Designing a minibinder for a PepSY-like protein

Our target is the PepSY-like domain-containing protein from Pontibacter sp. 172403-2.

Target sequence: MSVSFTSCQGEDVAPQDVPSVVTNTLMSAFPNATDLDWEKKNGSYEADFDIDTVDYEALLDASGKMLQVKHEITEVQLPETVKNTISQNYKDTRIDDAEMVEKGSDKYYQVELESSGPDQKLVFSADGVVQTDISYWD

Starting binder: NIRTIIIIIVIILEPILYPMKQELRRRQRALAAKYEEAKAYKKKGKMKKYEKAMAEVKEMIVKLLRLRKTYKKLSRLHSRLKFRLSQ

Here is the predicted structure of the unmutated complex.
């Protein structure tokens, strides 16, 4: 059905409805978090917050395990390897958005490119390799 | 009514979003240019000028990210409201 809307988007959740273990894990990892908002997403919890004016997001499961964390960065904060791949393989594009994602001990860089064609959302390793098996975290 | 309010918000947002995106692009170019200036000073061994340029880079990063946050919030709101009007 073309007009039917199905969404996996989270629902806003009041702080008192977030499990204590989830909130405690977040606040222990990020004691300086401000402007904290929660969403429930497929049995997990996604936090939006600021650290020193920088946008952060964290995803935690219901047991309080930190699954992944990201924050906004600018183009100059991308690894040179990632910038080189973009300049060589994605000519005539501009970086509209960039984020650093941590998933366990792994780091990835999410980049949104604008061009005259369709916009592209890409995930890079720290070595500048495009990751096709890792979904872009919106 | 709710639909009329949504239409008004969309009309107000449209002339704001494009100039804001253009300012983000301008700030990205200015930041990249300052960062290249800083690297050039470092390569020449002009460390005091390098440090001054890098302090400016750090300040420009904070300001750019703050504006991008506002733009993303407004852009997402605009997209959601346009979708609701299309139903």
């Amino acid at each position: 059905m073309s007009v039917s809307f199905t969404s996996c988007q989270g629902e806003d959740v009041a702080p008192q409805d977030v499990p204590s273990v989830v909130t405690n894990t977040l606040m222990s990892a990020f004691p300086n978090a401000t402007d904290l908002d929660w969403e429930k997403k497929n049995g997990s919890y996604e936090a939006d917050f600021d650290i020193d004016t920088v946008d952060y997001e964290a995803l935690l499961d219901a047991s309080g395990k930190m699954l992944q964390v990201k924050h906004e960065i600018t183009e100059v904060q991308l690894p040179e390897t990632v910038k080189n791949t973009i300049s060589q393989n994605y000519k005539d594009t501009r970086i509209d958005d960039a984020e650093m994602v941590e998933k366990g001990s792994d780091k990835y860089y999410q980049v949104e490119l604008e061009s005259s064609g369709p916009d592209q959302k890409l995930v890079f390793s720290a070595d500048g390799v495009v990751q096709t098996d890792i979904s872009y975290w919106d | 009514n709710i639909r009329t309010i949504i239409i008004i918000i969309v009309i107000i947002l449209e002339p704001i979003l494009y100039p804001m995106k253009q300012e983000l692009r301008r700030r990205q170019r200015a930041l990249a240019a300052k960062y290249e200036e800083a690297k050039a000073y470092k390569k020449k061994g002009k460390m005091k000028k390098y440090e001054k340029a890098m302090a400016e880079v750090k300040e420009m990063i904070v300001k750019l990210l703050r504006l991008r946050k506002t733009y993303k919030k407004l852009s997402r709101l605009h997209s959601r409201l346009k979708f609701r009007l299309s139903q």

None of these binders has been made or assayed; all structures and binding effects are predictions.

Step 1. We begin with L31N, in the binder's first helix, which is predicted to bind worse. Leu31 rests against the target's Thr74 and Val76, and with asparagine no reliable binding pose emerges. A polar amide probably makes a poor partner for their methyl groups. The starting design remains the parent, the best design so far.

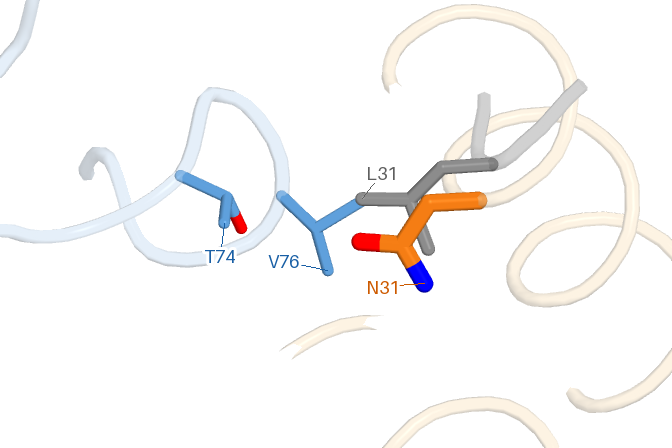
L31N beside target Thr74 and Val76, with the old side chain gray, the new one orange and target residues blue. Dashes in these pictures mark polar contacts in a single prediction; only those that persist from model to model count as bonds in the text.

Step 2. K69L, in the second helix, is expected to reduce affinity greatly. Lys69 forms salt bridges with target Asp50 and Asp55, while the variant cannot be placed with confidence. The cause could be the lost charge, or a bulky nonpolar group arriving beside the carboxylates. We keep the parent.

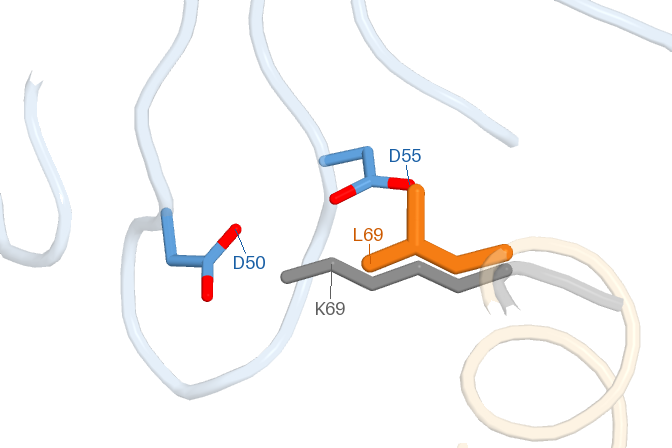
K69L laid onto the parent's pose, with target Asp50 and Asp55.

Step 3. Together, L31E, I61V, R66P and K72H rank far worse. In the parent, Leu31 and Ile61 cover target Thr74 and Val76, Arg66 grazes Thr53, and Lys72 pairs with the target's Glu72 and Asp97. The variant has no dependable pose. Charge on a nonpolar patch, proline in a helix and lost salt bridges are all plausible causes.

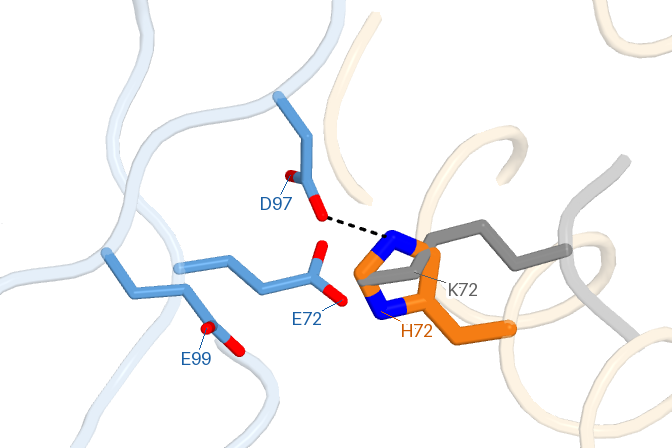
K72H with target Glu72, Asp97 and Glu99.

Step 4. For A32L, L64P, L65R and K72F, the predicted effect is strongly negative. Binder Ala32 only brushes target Val76, but Leu64 meets Thr74, Leu65 lies along Glu72 to Thr74, and Lys72 supplies salt bridges. No convincing complex remains. Proline may distort the second helix, though we cannot separate its effect from the others.

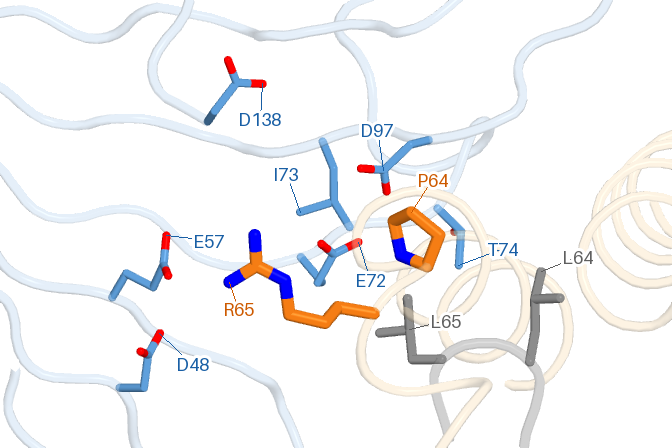
L65R and L64P laid onto the parent's pose, with target residues including Glu72, Ile73 and Thr74.

Step 5. Y35L, in the first helix, is computed to be unfavorable. Tyr35 leans on target Val76, and with leucine the pose becomes uncertain. Leucine is hydrophobic too, so this position may need the reach or flat face of the ring.

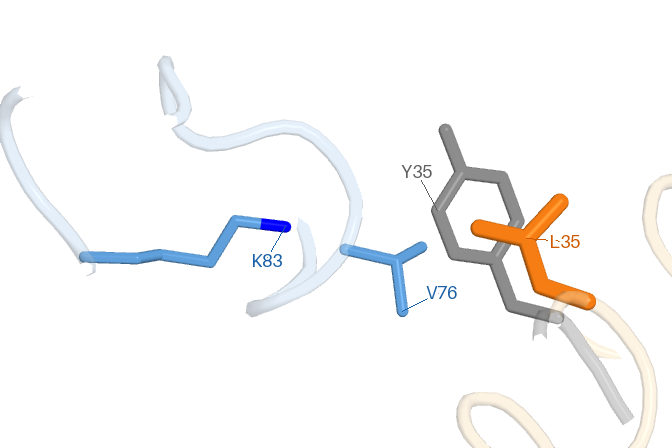
Y35L with target Val76 and Lys83.

Step 6. On the second helix, I61Y ranks worse. Isoleucine touches target Thr74, Val76 and Gln77; tyrosine keeps only Thr74, and the binder shifts. Its Lys21 trades target Glu114 for Glu112, its Arg25 settles against Asp96 and Glu114, and its Gln28 loses a hydrogen bond to the Ile95 backbone. The ring seems to fit poorly in isoleucine's place.

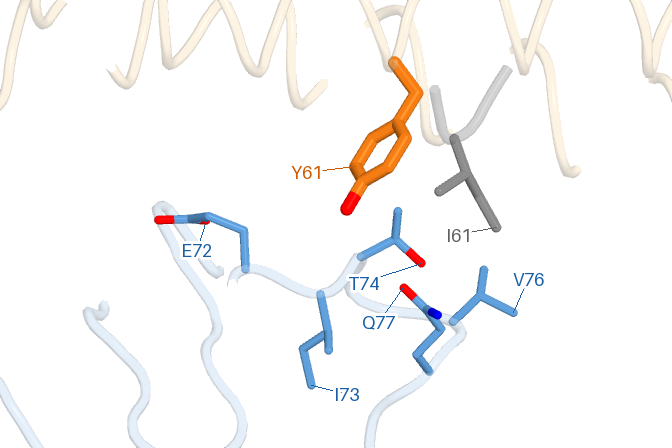
I61Y with target residues including Thr74, Val76 and Gln77.

Step 7. With L31A, the design is predicted to bind far worse. Alanine removes most of the side chain that covers target Thr74 and Val76, and no trustworthy pose is found. Taken with step 1, this suggests that position 31 needs both size and nonpolar character.

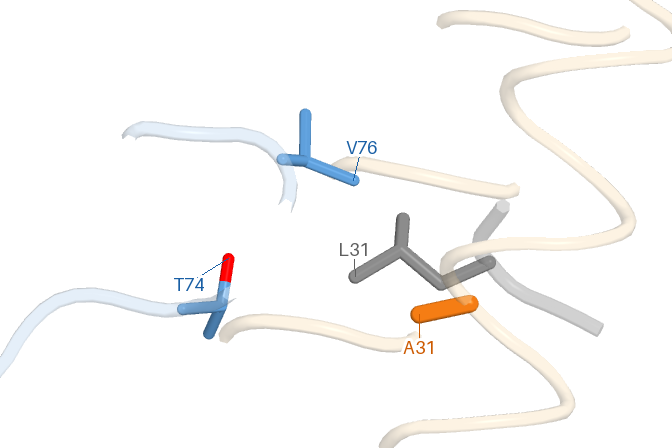
L31A with target Thr74 and Val76.

Step 8. The combination R25Q, I61V, R66E and F83Y is expected to reduce affinity sharply. Binder Arg25 pairs with target Glu114, Ile61 sits by Val76, Arg66 skims Thr53, and Phe83 touches Phe5. The variant's placement is unresolved. Removing positive charge and adding a carboxylate may suit this acidic surface badly, but no change is isolated.

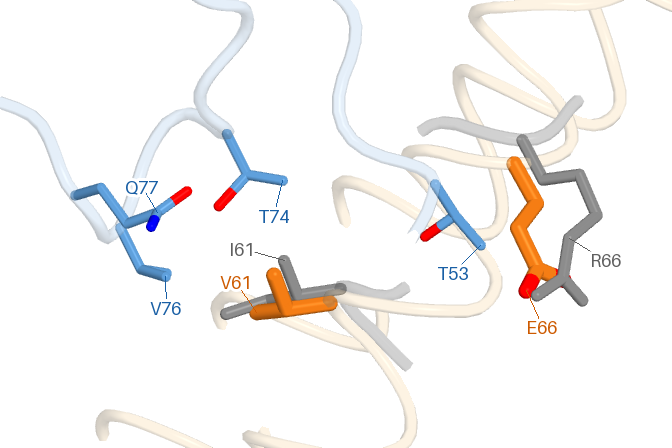
I61V and R66E with target Thr53, Thr74, Val76 and Gln77.

Step 9. A32N, in the first helix, is expected to enhance affinity. Where alanine hardly reaches target Val76, asparagine lies against Glu75 and hydrogen-bonds to it. Binder Gln28 also moves onto Glu75, giving up its bond to the target's Ile95 backbone. An amide can donate a hydrogen bond to a carboxylate, which plausibly explains the gain. This becomes the parent.

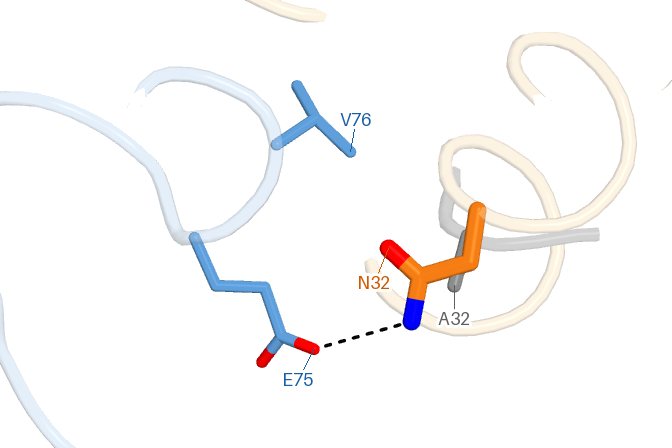
A32N with target Glu75 and Val76.

Step 10. R80K, late in the second helix, leaves predicted binding about the same. The charge is conserved, and neither side chain holds a lasting contact with the target here. The parent keeps Arg80.

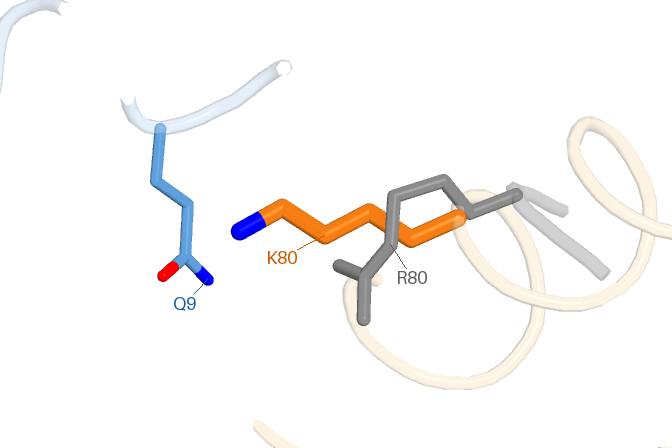
R80K with target Gln9.

Step 11. Next come K21N, L31V, K39L and R68K, which rank worse. Binder position 21 loses its salt bridges to target Asp96 and Glu114, and position 39 its bridge to Glu80. Val31 retains target Val76 but not Thr74. Lys68 still pairs with target Glu72 and Asp97, while its backbone partner switches from Ile73 to Asp96. Lost charge pairs and thinner packing may both contribute.

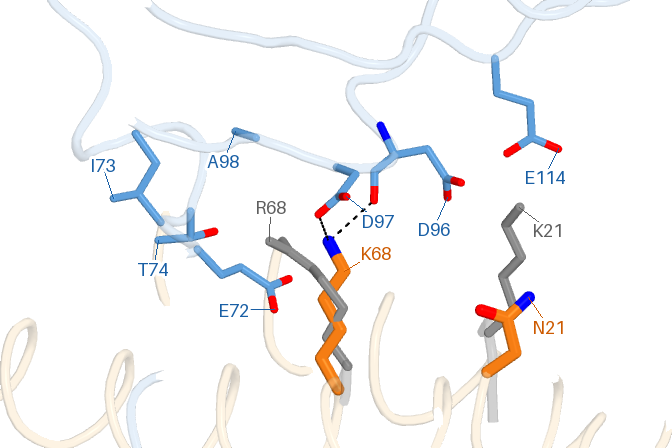
R68K and K21N with target residues including Glu72, Asp96, Asp97 and Glu114.

Step 12. F83I, near the binder's C-terminus, is computed to be roughly neutral. Phenylalanine touches target Phe5, whereas isoleucine finds no consistent partner, so that aromatic contact appears dispensable. The parent is unchanged.

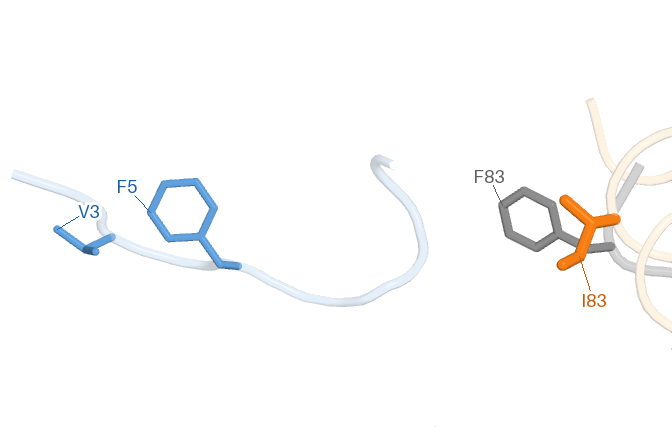
F83I with target Val3 and Phe5.

Step 13. With R25Q, L31I, L65F and K69R, the predicted effect is negative. Binder Phe65 adds target Val54 to its contacts, and Arg69 adds a salt bridge to Asp35. However, Gln25 cannot form the bridge to target Glu114, and Ile31 misses Thr74. Binder Ile61 also leaves Val76, and Lys72 exchanges Asp97 for Asp55. Apparently the new contacts do not repay the losses.

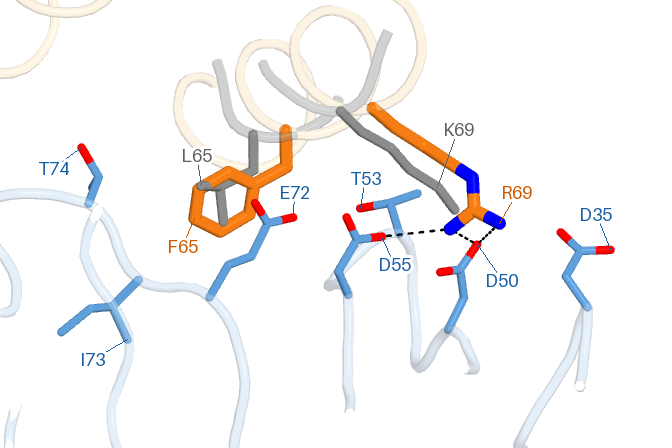
L65F and K69R with target residues including Asp35, Asp50, Asp55 and Ile73.

Step 14. A variant carrying K44A, R68L, T70I and F83K is predicted to bind worse. Binder Arg68 pairs with target Glu72 and Asp97 and hydrogen-bonds to the Ile73 backbone; leucine merely rests against Glu72. Binder positions 44 and 70 have no regular partner either way, and position 83 loses the seemingly dispensable Phe5 contact. R68L is therefore the likeliest cause, though it is not tried alone.

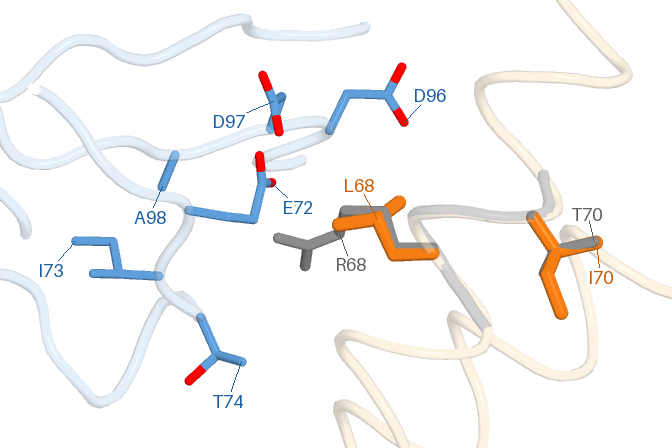
R68L and T70I with target residues including Glu72, Ile73 and Asp97.

Step 15. Q28K, N32A, K39E and I61S rank about level with the parent, but the pose is different. Binder Lys28 leaves target Glu75 for a salt bridge with Asp97 and a bond to the Asp96 backbone. Binder positions 32 and 39 release Glu75 and Glu80, and Ser61 meets Thr53 instead of Val76 and Gln77. The new arrangement may offset the losses, and we keep the parent.

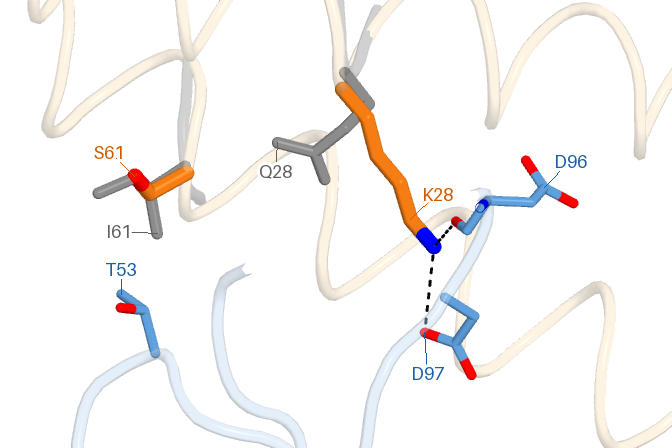
Q28K and I61S with target Thr53, Asp96 and Asp97, the parent laid onto the new pose.

Step 16. K44A, K69A, R80K and F83K are together computed to be favorable. Binder Ala69 gives up the salt bridges to target Asp50 and Asp55, while Lys80 now pairs with Asp12 and Glu39. Lys83 leaves target Phe5 and just brushes Gln9, and Ala44 stays unengaged. Binder Arg66 settles on target Thr53, and Arg68 moves its backbone bond from Ile73 to Asp96, although Lys21 loses Glu114. No single change earns the credit, and R80K alone was neutral. Lys69 is evidently not essential here, so step 2 may reflect leucine's own poor fit. All four changes enter the parent.

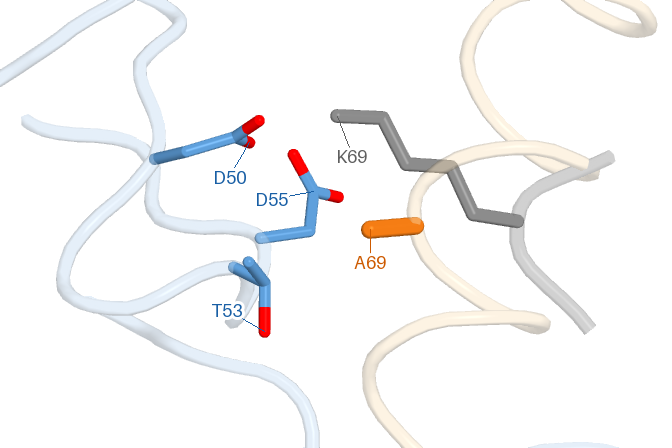
K69A with target Asp50, Thr53 and Asp55.

Step 17. R25Q, Q28K, I61T and L64Y are expected to reduce affinity substantially. In the parent, Arg25 pairs with target Asp96 and Glu114, while Gln28, Ile61 and Leu64 line the target's Thr74 to Gln77 stretch. The variant yields no credible pose, perhaps because charge pairing and close packing are disturbed at once.

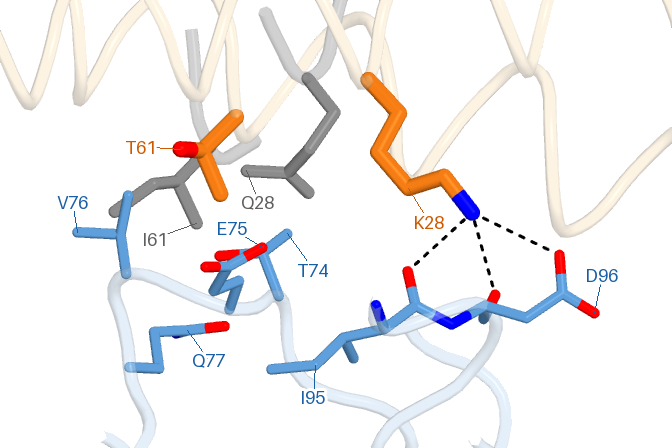
Q28K and I61T with target residues including Thr74, Glu75, Val76 and Gln77.

Step 18. With Y35H, I61K, K80R and K83F, the design ranks far worse and cannot be positioned reliably. Binder Tyr35 and Ile61 both touch target Val76, and more polar replacements probably suit it poorly. The other changes restore starting residues, replacing the Lys80 that pairs with target Asp12 and Glu39, so they may contribute too.

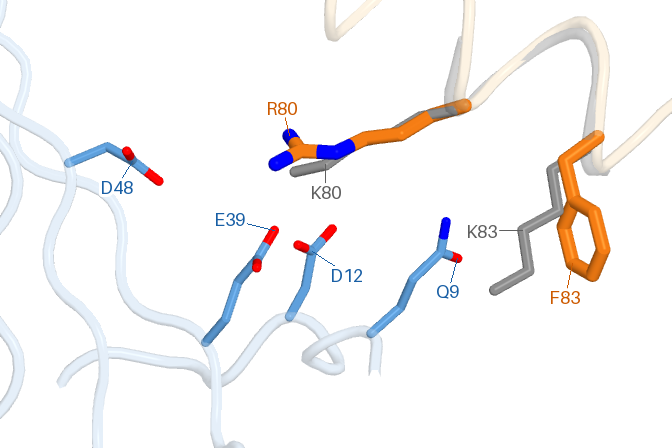
K80R and K83F laid onto the parent's pose, with target Gln9, Asp12, Glu39 and Asp48.

Step 19. Q28S, in the first helix, is predicted to bind better. Glutamine lies against target Glu75, which the shorter serine scarcely reaches. Binder Asn32 sits less snugly on Glu75 but keeps its hydrogen bond, and Arg76 gains contact with target Asp48. A smaller residue may let the helices settle, though the contacts do not clearly explain the gain. We keep the change.

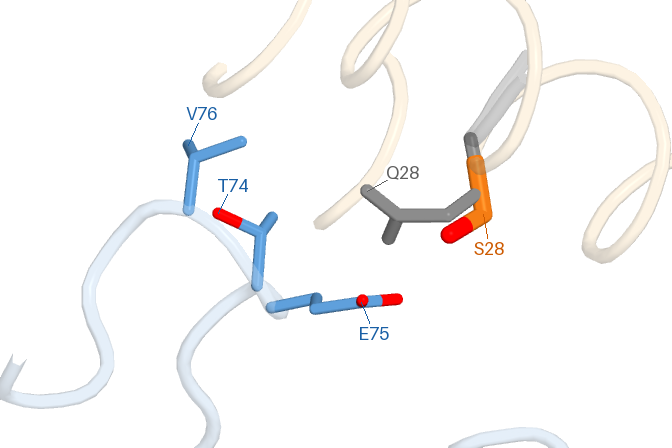
Q28S with target Thr74, Glu75 and Val76.

The best design overall carries Q28S, A32N, K44A, K69A, R80K and F83K. It ranks far better than the start, and its interface is predicted with confidence.

Final binder: NIRTIIIIIVIILEPILYPMKQELRRRSRALNAKYEEAKAYKKAGKMKKYEKAMAEVKEMIVKLLRLRATYKKLSRLHSKLKKRLSQ

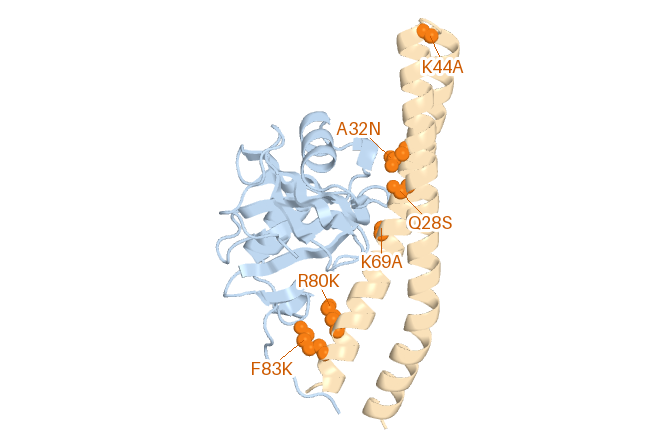
The final complex, with the target pale blue, the binder pale orange and side chains that differ from the start as orange spheres.

So what does this target want? First, the predictions favor nonpolar cover around its Thr74 and Val76, supplied by binder Leu31, Tyr35, Ile61, Leu64 and Leu65. Single changes support leucine at 31, tyrosine at 35 and isoleucine at 61. Beside that patch, they favor asparagine at binder position 32, hydrogen-bonded to target Glu75, and a small serine at 28.

Second, they favor positive side chains facing the target's carboxylates. Binder Lys21 and Arg25 meet target Asp96, with Arg25 also reaching Glu114, and binder Arg68 and Lys72 engage Glu72 and Asp97. Further along the binder, Lys73 pairs with target Asp35 and Asp50, Arg76 with Asp48, Asp55 and Glu57, and Lys80 with Asp12 and Glu39. This advice rests mainly on grouped changes and modelled contacts, so it is less certain for any one residue.

The predictions argue against shrinking the nonpolar patch or making it polar, and against tyrosine at binder position 61 or leucine at 69, although alanine at 69 is accepted alongside other changes. Combinations that put proline in the second helix, or remove the charge at 21, 25, 68 or 72, also rank worse.